# Minibinder designs against NAC domain-containing protein 68

Target, NAC domain-containing protein 68 from Fagales (possibly a single domain): MQPAVPRGYRFRPTAEELITHYLLKKVRGEELPWGGIHECDLYGEKNPWKICEAYDHDEDKFYFFTNLKKLKTQNRIARSAGCGTWQGNNIGDNIYDKSGKHVIGLNKLFSFKVKDGSRMEKSGWIMHEFSLAGVSLVGEREKSNKLVLCVLQRRGSEFRYQ

Starting binder: DDEREFNRAVGELGIDPNSEDPRAQFKRLIEELIRRGISLDEIARLIKSRLEVIAEQDDGDAAEALRIALEVLKDPAMQERLEALRARRQ

The predicted pose of the binder on its target:
Amino acid sequence: MQPAVPRGYRFRPTAEELITHYLLKKVRGEELPWGGIHECDLYGEKNPWKICEAYDHDEDKFYFFTNLKKLKTQNRIARSAGCGTWQGNNIGDNIYDKSGKHVIGLNKLFSFKVKDGSRMEKSGWIMHEFSLAGVSLVGEREKSNKLVLCVLQRRGSEFRYQ
Amino acid sequence: DDEREFNRAVGELGIDPNSEDPRAQFKRLIEELIRRGISLDEIARLIKSRLEVIAEQDDGDAAEALRIALEVLKDPAMQERLEALRARRQ
Repeated sequence: MQPAVPRGYRFRPTAEELITHYLLKKVRGEELPWGGIHECDLYGEKNPWKICEAYDHDEDKFYFFTNLKKLKTQNRIARSAGCGTWQGNNIGDNIYDKSGKHVIGLNKLFSFKVKDGSRMEKSGWIMHEFSLAGVSLVGEREKSNKLVLCVLQRRGSEFRYQ
Repeated sequence: DDEREFNRAVGELGIDPNSEDPRAQFKRLIEELIRRGISLDEIARLIKSRLEVIAEQDDGDAAEALRIALEVLKDPAMQERLEALRARRQ
């Protein structure tokens, strides 16, 4: 277990570390190295800015565990939230172990789009959705298939409005 | 490096498995990857690798998208076009 991040240091895990030291341990019910990754329903009734409001004082990135919501039809994964939807590339990037030989996870990138009448508008929020892959988890397959670790970021859209 | 360019192209082109014409999207993606210097064999390998991972995760939309991409790659008329495109790239 790691202590709280000292003043002047930032939590900057790699994708491999997010998979192996956080997501995998969370699925296995093991103690996490750091307690700054919160459980939250990211695919629910709140917009990302409302969710992040409770945690943001000086941070650019927000880390959450959430569960994917699979729709019954066509095995679709629902990524709506609040007044918008997370849209993007659901094929993702492979995340490899330290040897570079074995896939251990995926990193999918989404942008939050908000309804404005009949159109979808950019919100300036992006999300990396990390999921496990290539890991055999006896007795925990359903949890392994649903639990993801998400990193939300607000790009500098506020002061770049033109 | 080839995988990094593959990932960038997929992201930049905004591939959406729910689009009305997913085959056209994959034709554009594959043509762009050829222009970036990635071989047809490597493109096929990368797509197959992703399909294996996504099938394990039971992501039906993503799996269908990758199967369509493989169909586009295997089309003989498309392969002929891609080889011509690759030859003119230099």

All structures and binding outcomes here were computed predictions, not measurements.

## 1. D59Y

Binder loop residue D59 lay against target I77 and formed a salt bridge with target K108. Swapping it for tyrosine was predicted to destabilize the complex. No reliable binding pose emerged, perhaps because a bulky, neutral ring could not replace the charge pairing.

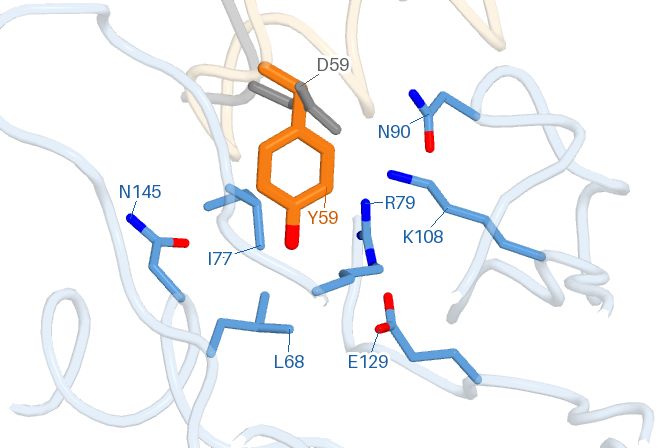
D59Y near target I77 and K108, with the old side chain gray, the new one orange and target residues blue. Dashes in these pictures mark polar contacts in a single prediction; only those that persist from model to model count as bonds in the text.

## 2. E3Q

In the binder's first helix, E3 hydrogen-bonded to target Y96 and rested against it. The predicted effect of E3Q was negative, and the binder's placement became uncertain. Glutamine is similar in size, so the lost charge probably mattered.

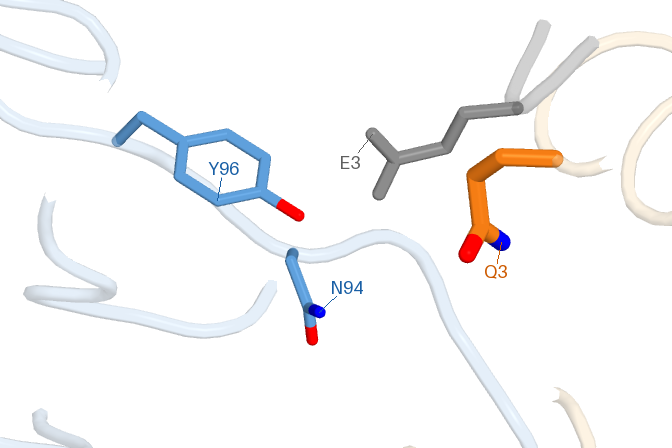
E3Q beside target N94 and Y96.

## 3. L66D

L66, in binder helix 4, made a hydrophobic contact with target I91. The aspartate design ranked worse and had no dependable pose. Burying a charge against isoleucine was probably costly.

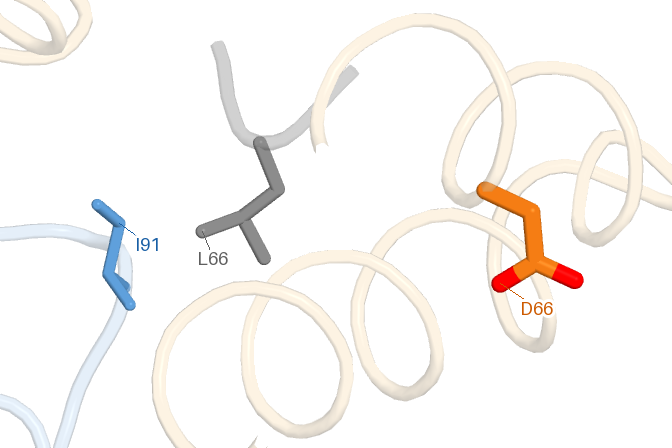
L66D overlaid on the earlier pose, with target I91.

## 4. E3D and L66D

This design shortened E3, the partner of target Y96, and again put aspartate at L66, next to target I91. The pair was expected to hurt binding, and docking was unresolved. L66D had already ranked worse alone, so little could be learned about E3D.

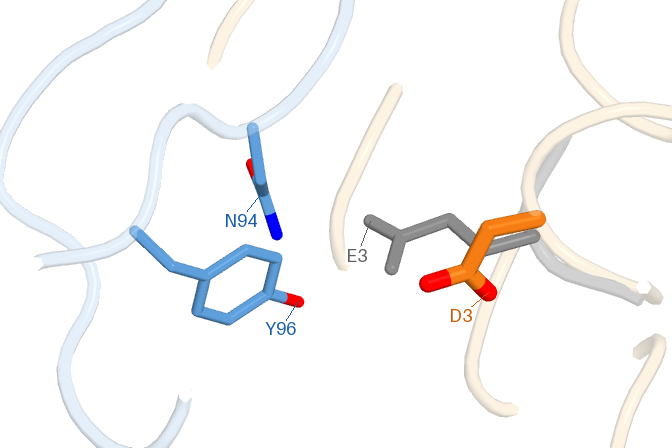
E3D overlaid on the earlier pose, with target N94 and Y96.

## 5. D58T

Binder loop residue D58 formed a salt bridge with target K70 and a hydrogen bond with target N75. Threonine here was predicted to diminish binding. The complex could not be modelled with confidence, plausibly because the neutral side chain gave up the attraction to lysine.

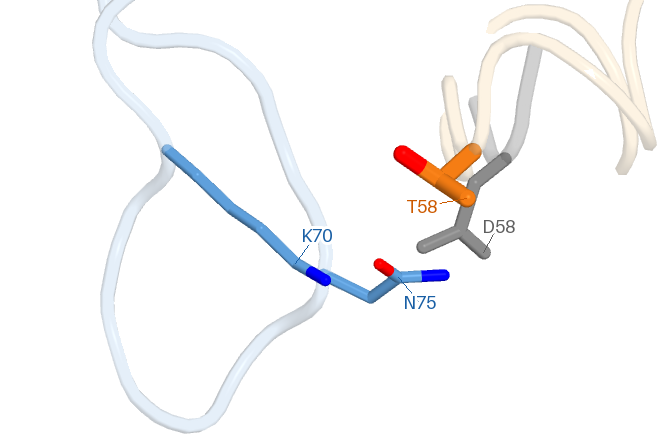
D58T near target K70 and N75.

## 6. V53P

From binder helix 3, V53 nestled against target V103 and L106. With proline in its place, the design ranked worse. No clear pose formed; proline lacks a backbone NH and may have distorted the helix.

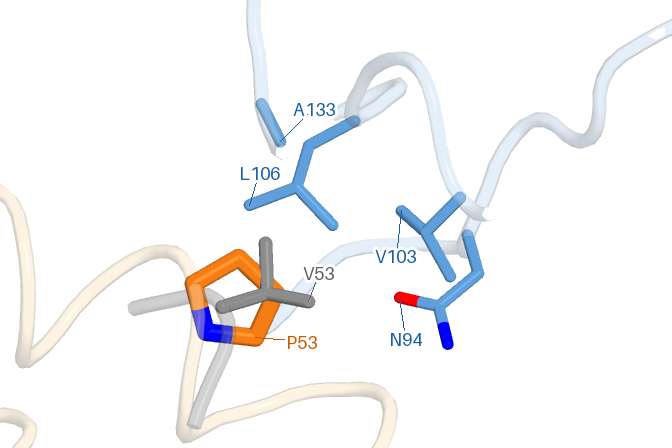
V53P overlaid on the earlier pose, with target V103 and L106.

## 7. E56R and D58N

E56, in helix 3, touched target A133 and hydrogen-bonded to the backbone of target G134, while D58 engaged target K70 and N75. Together, E56R and D58N had a negative predicted effect and left the binding mode unclear. Losing acidic groups near a basic surface may have been responsible, though neither swap was isolated.

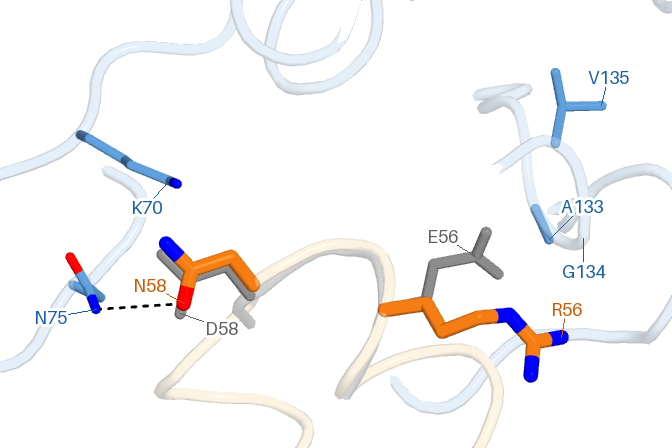
E56R and D58N with target K70, N75, A133 and G134.

## 8. V53A and I54F

In helix 3, V53 contacted target V103 and L106, while I54 only grazed target N90, I91 and L106. Shrinking the first and enlarging the second was predicted to destabilize the complex. No trustworthy arrangement appeared, and lost packing at 53 could not be distinguished from crowding at 54.

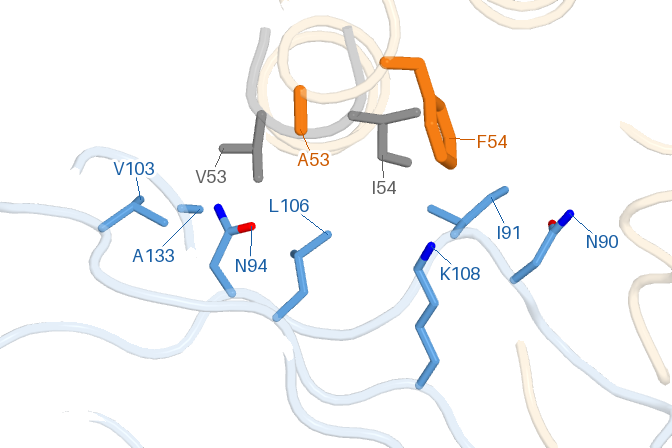
V53A and I54F overlaid on the earlier pose, with target I91, V103 and L106.

## 9. V10S and Q57I

V10, in helix 1, leaned on target N89. Q57, in helix 3, touched target L106 and hydrogen-bonded to target S131 and the L132 backbone. The combined swaps were expected to hurt, and the pose was uncertain. Isoleucine cannot make glutamine's side-chain hydrogen bonds, but V10S may also have contributed.

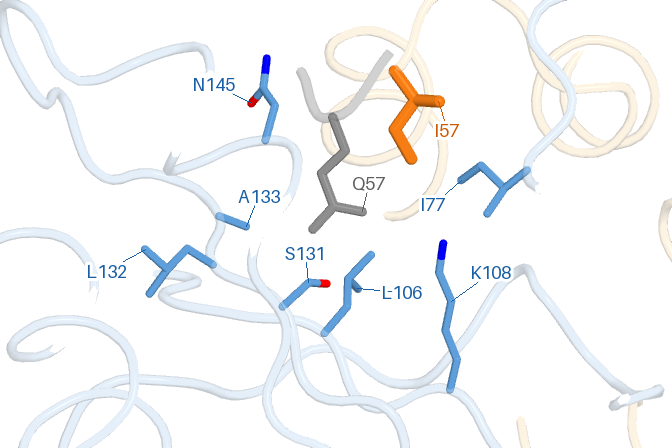
Q57I overlaid on the earlier pose, with target L106, S131 and L132.

## 10. P17L

Binder loop residue P17 sat against target N90. Leucine was predicted to boost binding, and this became the working design. L17 reached target I91, suggesting that a longer hydrophobic side chain suited this spot. Binder D16 also settled against target G88, and binder E56 traded its bond to target G134 for a backbone hydrogen bond to target R141.

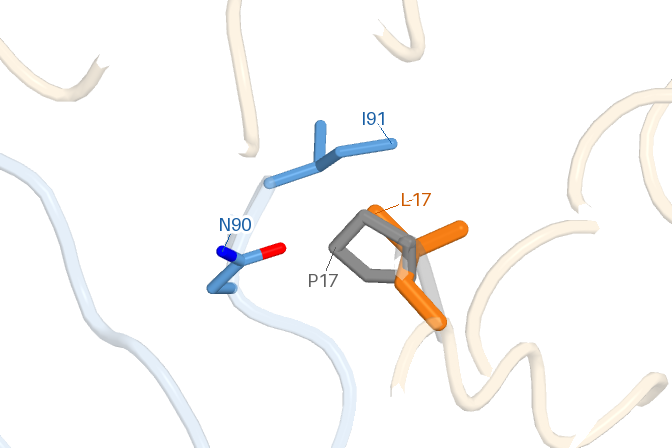
P17L with target N90 and I91, the old binder overlaid on the new pose.

## 11. E3Q

In the working design, E3 hydrogen-bonded to target N94 and Y96 and rested on the tyrosine. Retried here, E3Q ranked worse. Q3 only brushed those residues, and binder D16, R50 and V53 lost packing against target G88, N94 and V103, respectively. The carboxylate seemed to be the better hydrogen-bond acceptor here.

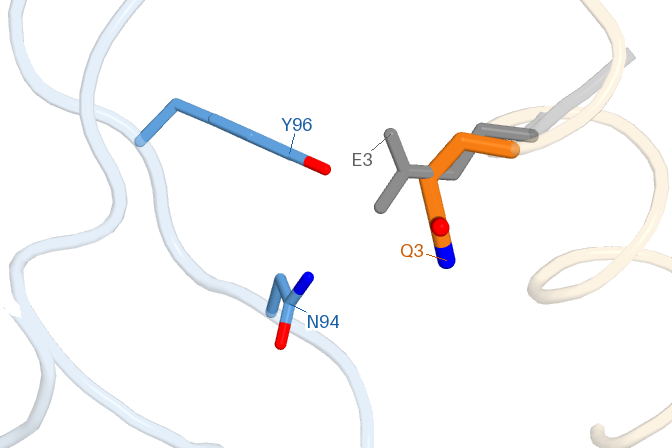
E3Q alongside target N94 and Y96.

## 12. I54H

Binder I54 now lay against target I91. The predicted effect of histidine was positive, so the swap was carried forward. H54 kept that packing and added a hydrogen bond to the I91 backbone, a likely source of the gain. Binder V10 and I15 also met target I91, and the L17 backbone bonded to target N90. These gains apparently outweighed the lost hydrogen bonds from binder E3 and R50 to target N94, and the lost D16 contact with target G88.

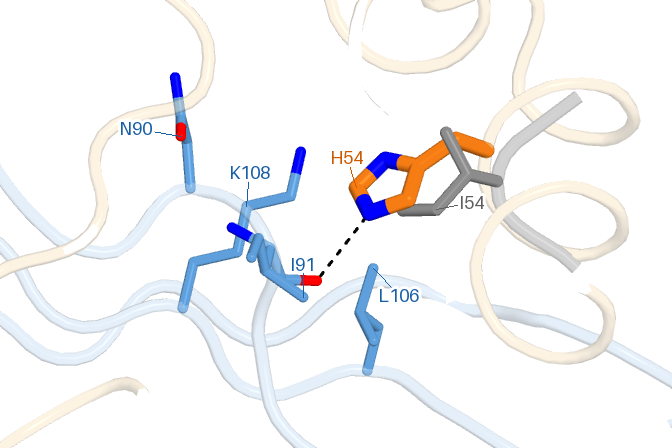
I54H near target N90, I91, L106 and K108.

## 13. N7I and Q57A

N7, in helix 1, contacted target D93. Q57 hydrogen-bonded to target S131 and the L132 backbone, and through its own backbone to target K70. The two swaps were predicted to diminish binding sharply. No credible pose remained. Removing glutamine's amide could explain this, as in design 9, but so could placing isoleucine against an aspartate.

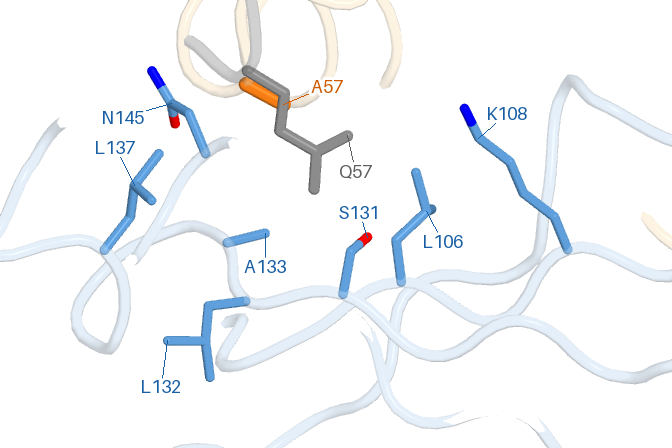
Q57A overlaid on the earlier pose, with target S131 and L132.

## 14. L17M and H54N

Binder L17 touched target N90 and I91, with a backbone hydrogen bond to N90. H54 lay against target I91 and bonded to its backbone. Swapping both was predicted to stabilize the complex, and both entered the working design.

M17 stayed against target N90 and formed a backbone-to-backbone hydrogen bond with target G88. N54 kept histidine's contacts and added a hydrogen bond to target K108, as suits an amide that both donates and accepts. Binder D16, N18 and A62 gained packing on target G88, Q87 and N90, respectively, while V10, I15 and R50 lost theirs on target I91. Neither swap could be credited alone.

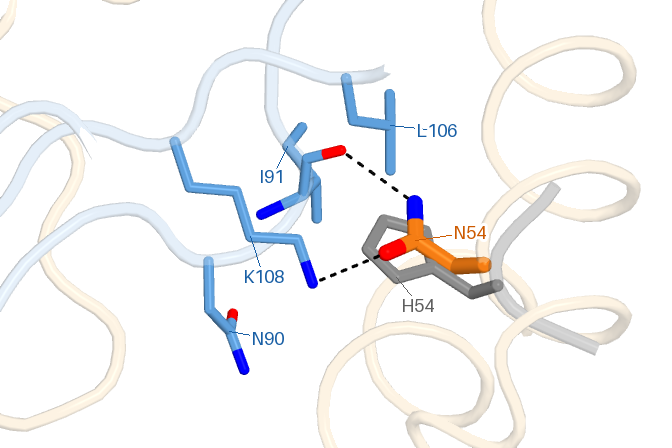
H54N with target I91, L106 and K108.

## 15. N18E

Binder loop residue N18 rested against target Q87. Glutamate was expected to hurt binding. E18 merely skimmed target Q87, G88 and N90, suggesting that the longer, charged side chain fitted this edge less well.

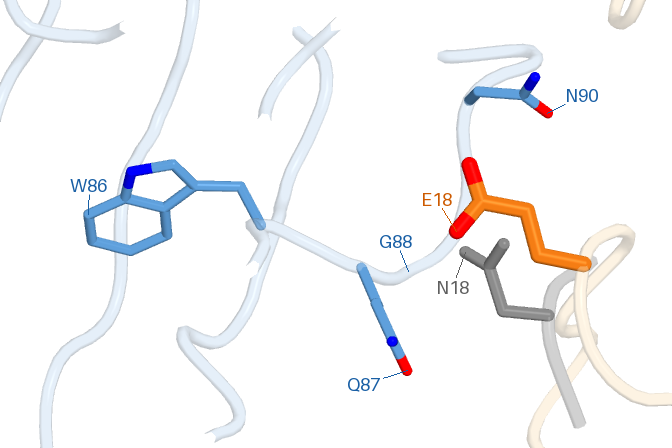
N18E near target Q87, G88 and N90.

## 16. N18E and N54H

This design combined glutamate at N18, the partner of target Q87, with histidine at N54, which engaged target I91 and K108. It ranked worse than the working design. E18 made little contact. H54 held on to target I91 and touched L106, but lacked the K108 bond. Binder V10 and R50 regained target I91, while D16 and M17 lost contacts with target G88, and G60 lost its backbone bond to target N75. Since N18E alone had ranked worse, histidine's share remained unclear.

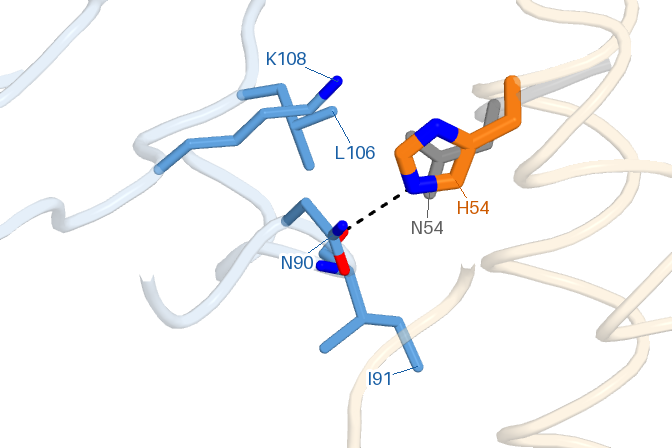
N54H beside target I91, L106 and K108.

## 17. R50S

R50, in binder helix 3, hydrogen-bonded to the backbone of target G92. Serine had a strongly negative predicted effect. S50 scarcely reached target I91, and binder D16 lost its packing on target G88. Serine was probably too short to span the gap that arginine had bridged.

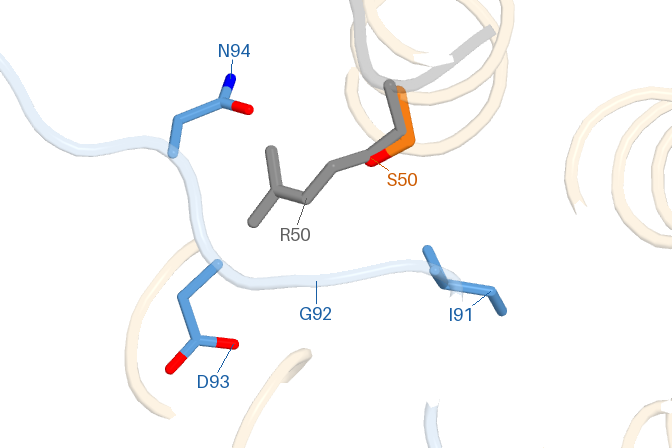
R50S with target I91, G92, D93 and N94.

## What the predictions favored

Design 14 was the best overall, differing from the start by P17M and I54N. It ranked far better than the starting binder, and its interface was predicted with confidence.

Its sequence: DDEREFNRAVGELGIDMNSEDPRAQFKRLIEELIRRGISLDEIARLIKSRLEVNAEQDDGDAAEALRIALEVLKDPAMQERLEALRARRQ

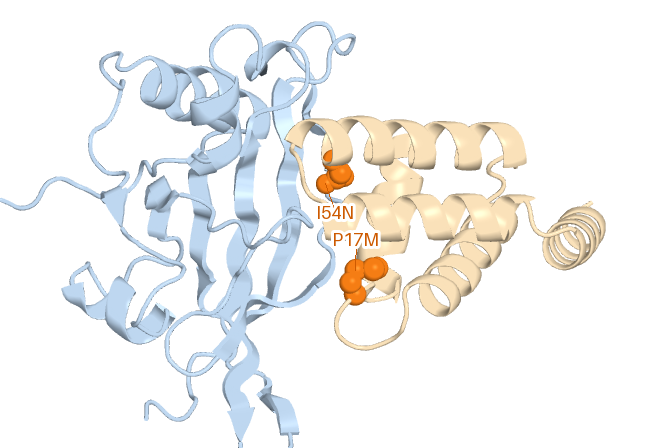
The whole complex, with the target pale blue, the binder pale orange and side chains changed from the start as orange spheres.

The predictions favored surrounding target I91 with nonpolar side chains, including binder F26, A62 and L66. At binder position 54, they favored a polar side chain able to bond to the I91 backbone, with asparagine also reaching target K108. Leucine or methionine suited position 17, beside target N90, and a compact asparagine suited 18, against target Q87.

Elsewhere, the models preferred a long arginine at binder position 50 for the target G92 backbone, and glutamate at 3 for target Y96. Acidic residues were favored at 58 and 59, with D59 pairing with target K108. Valine at 53 covered target L106. Glutamine at 57 bonded to target S131 and L132, although it was only ever replaced alongside another swap.

The predictions argued against neutralizing the binder's acids at 3, 58 and 59, adding charge at 18 or 66, putting proline at 53 in helix 3, and shortening R50.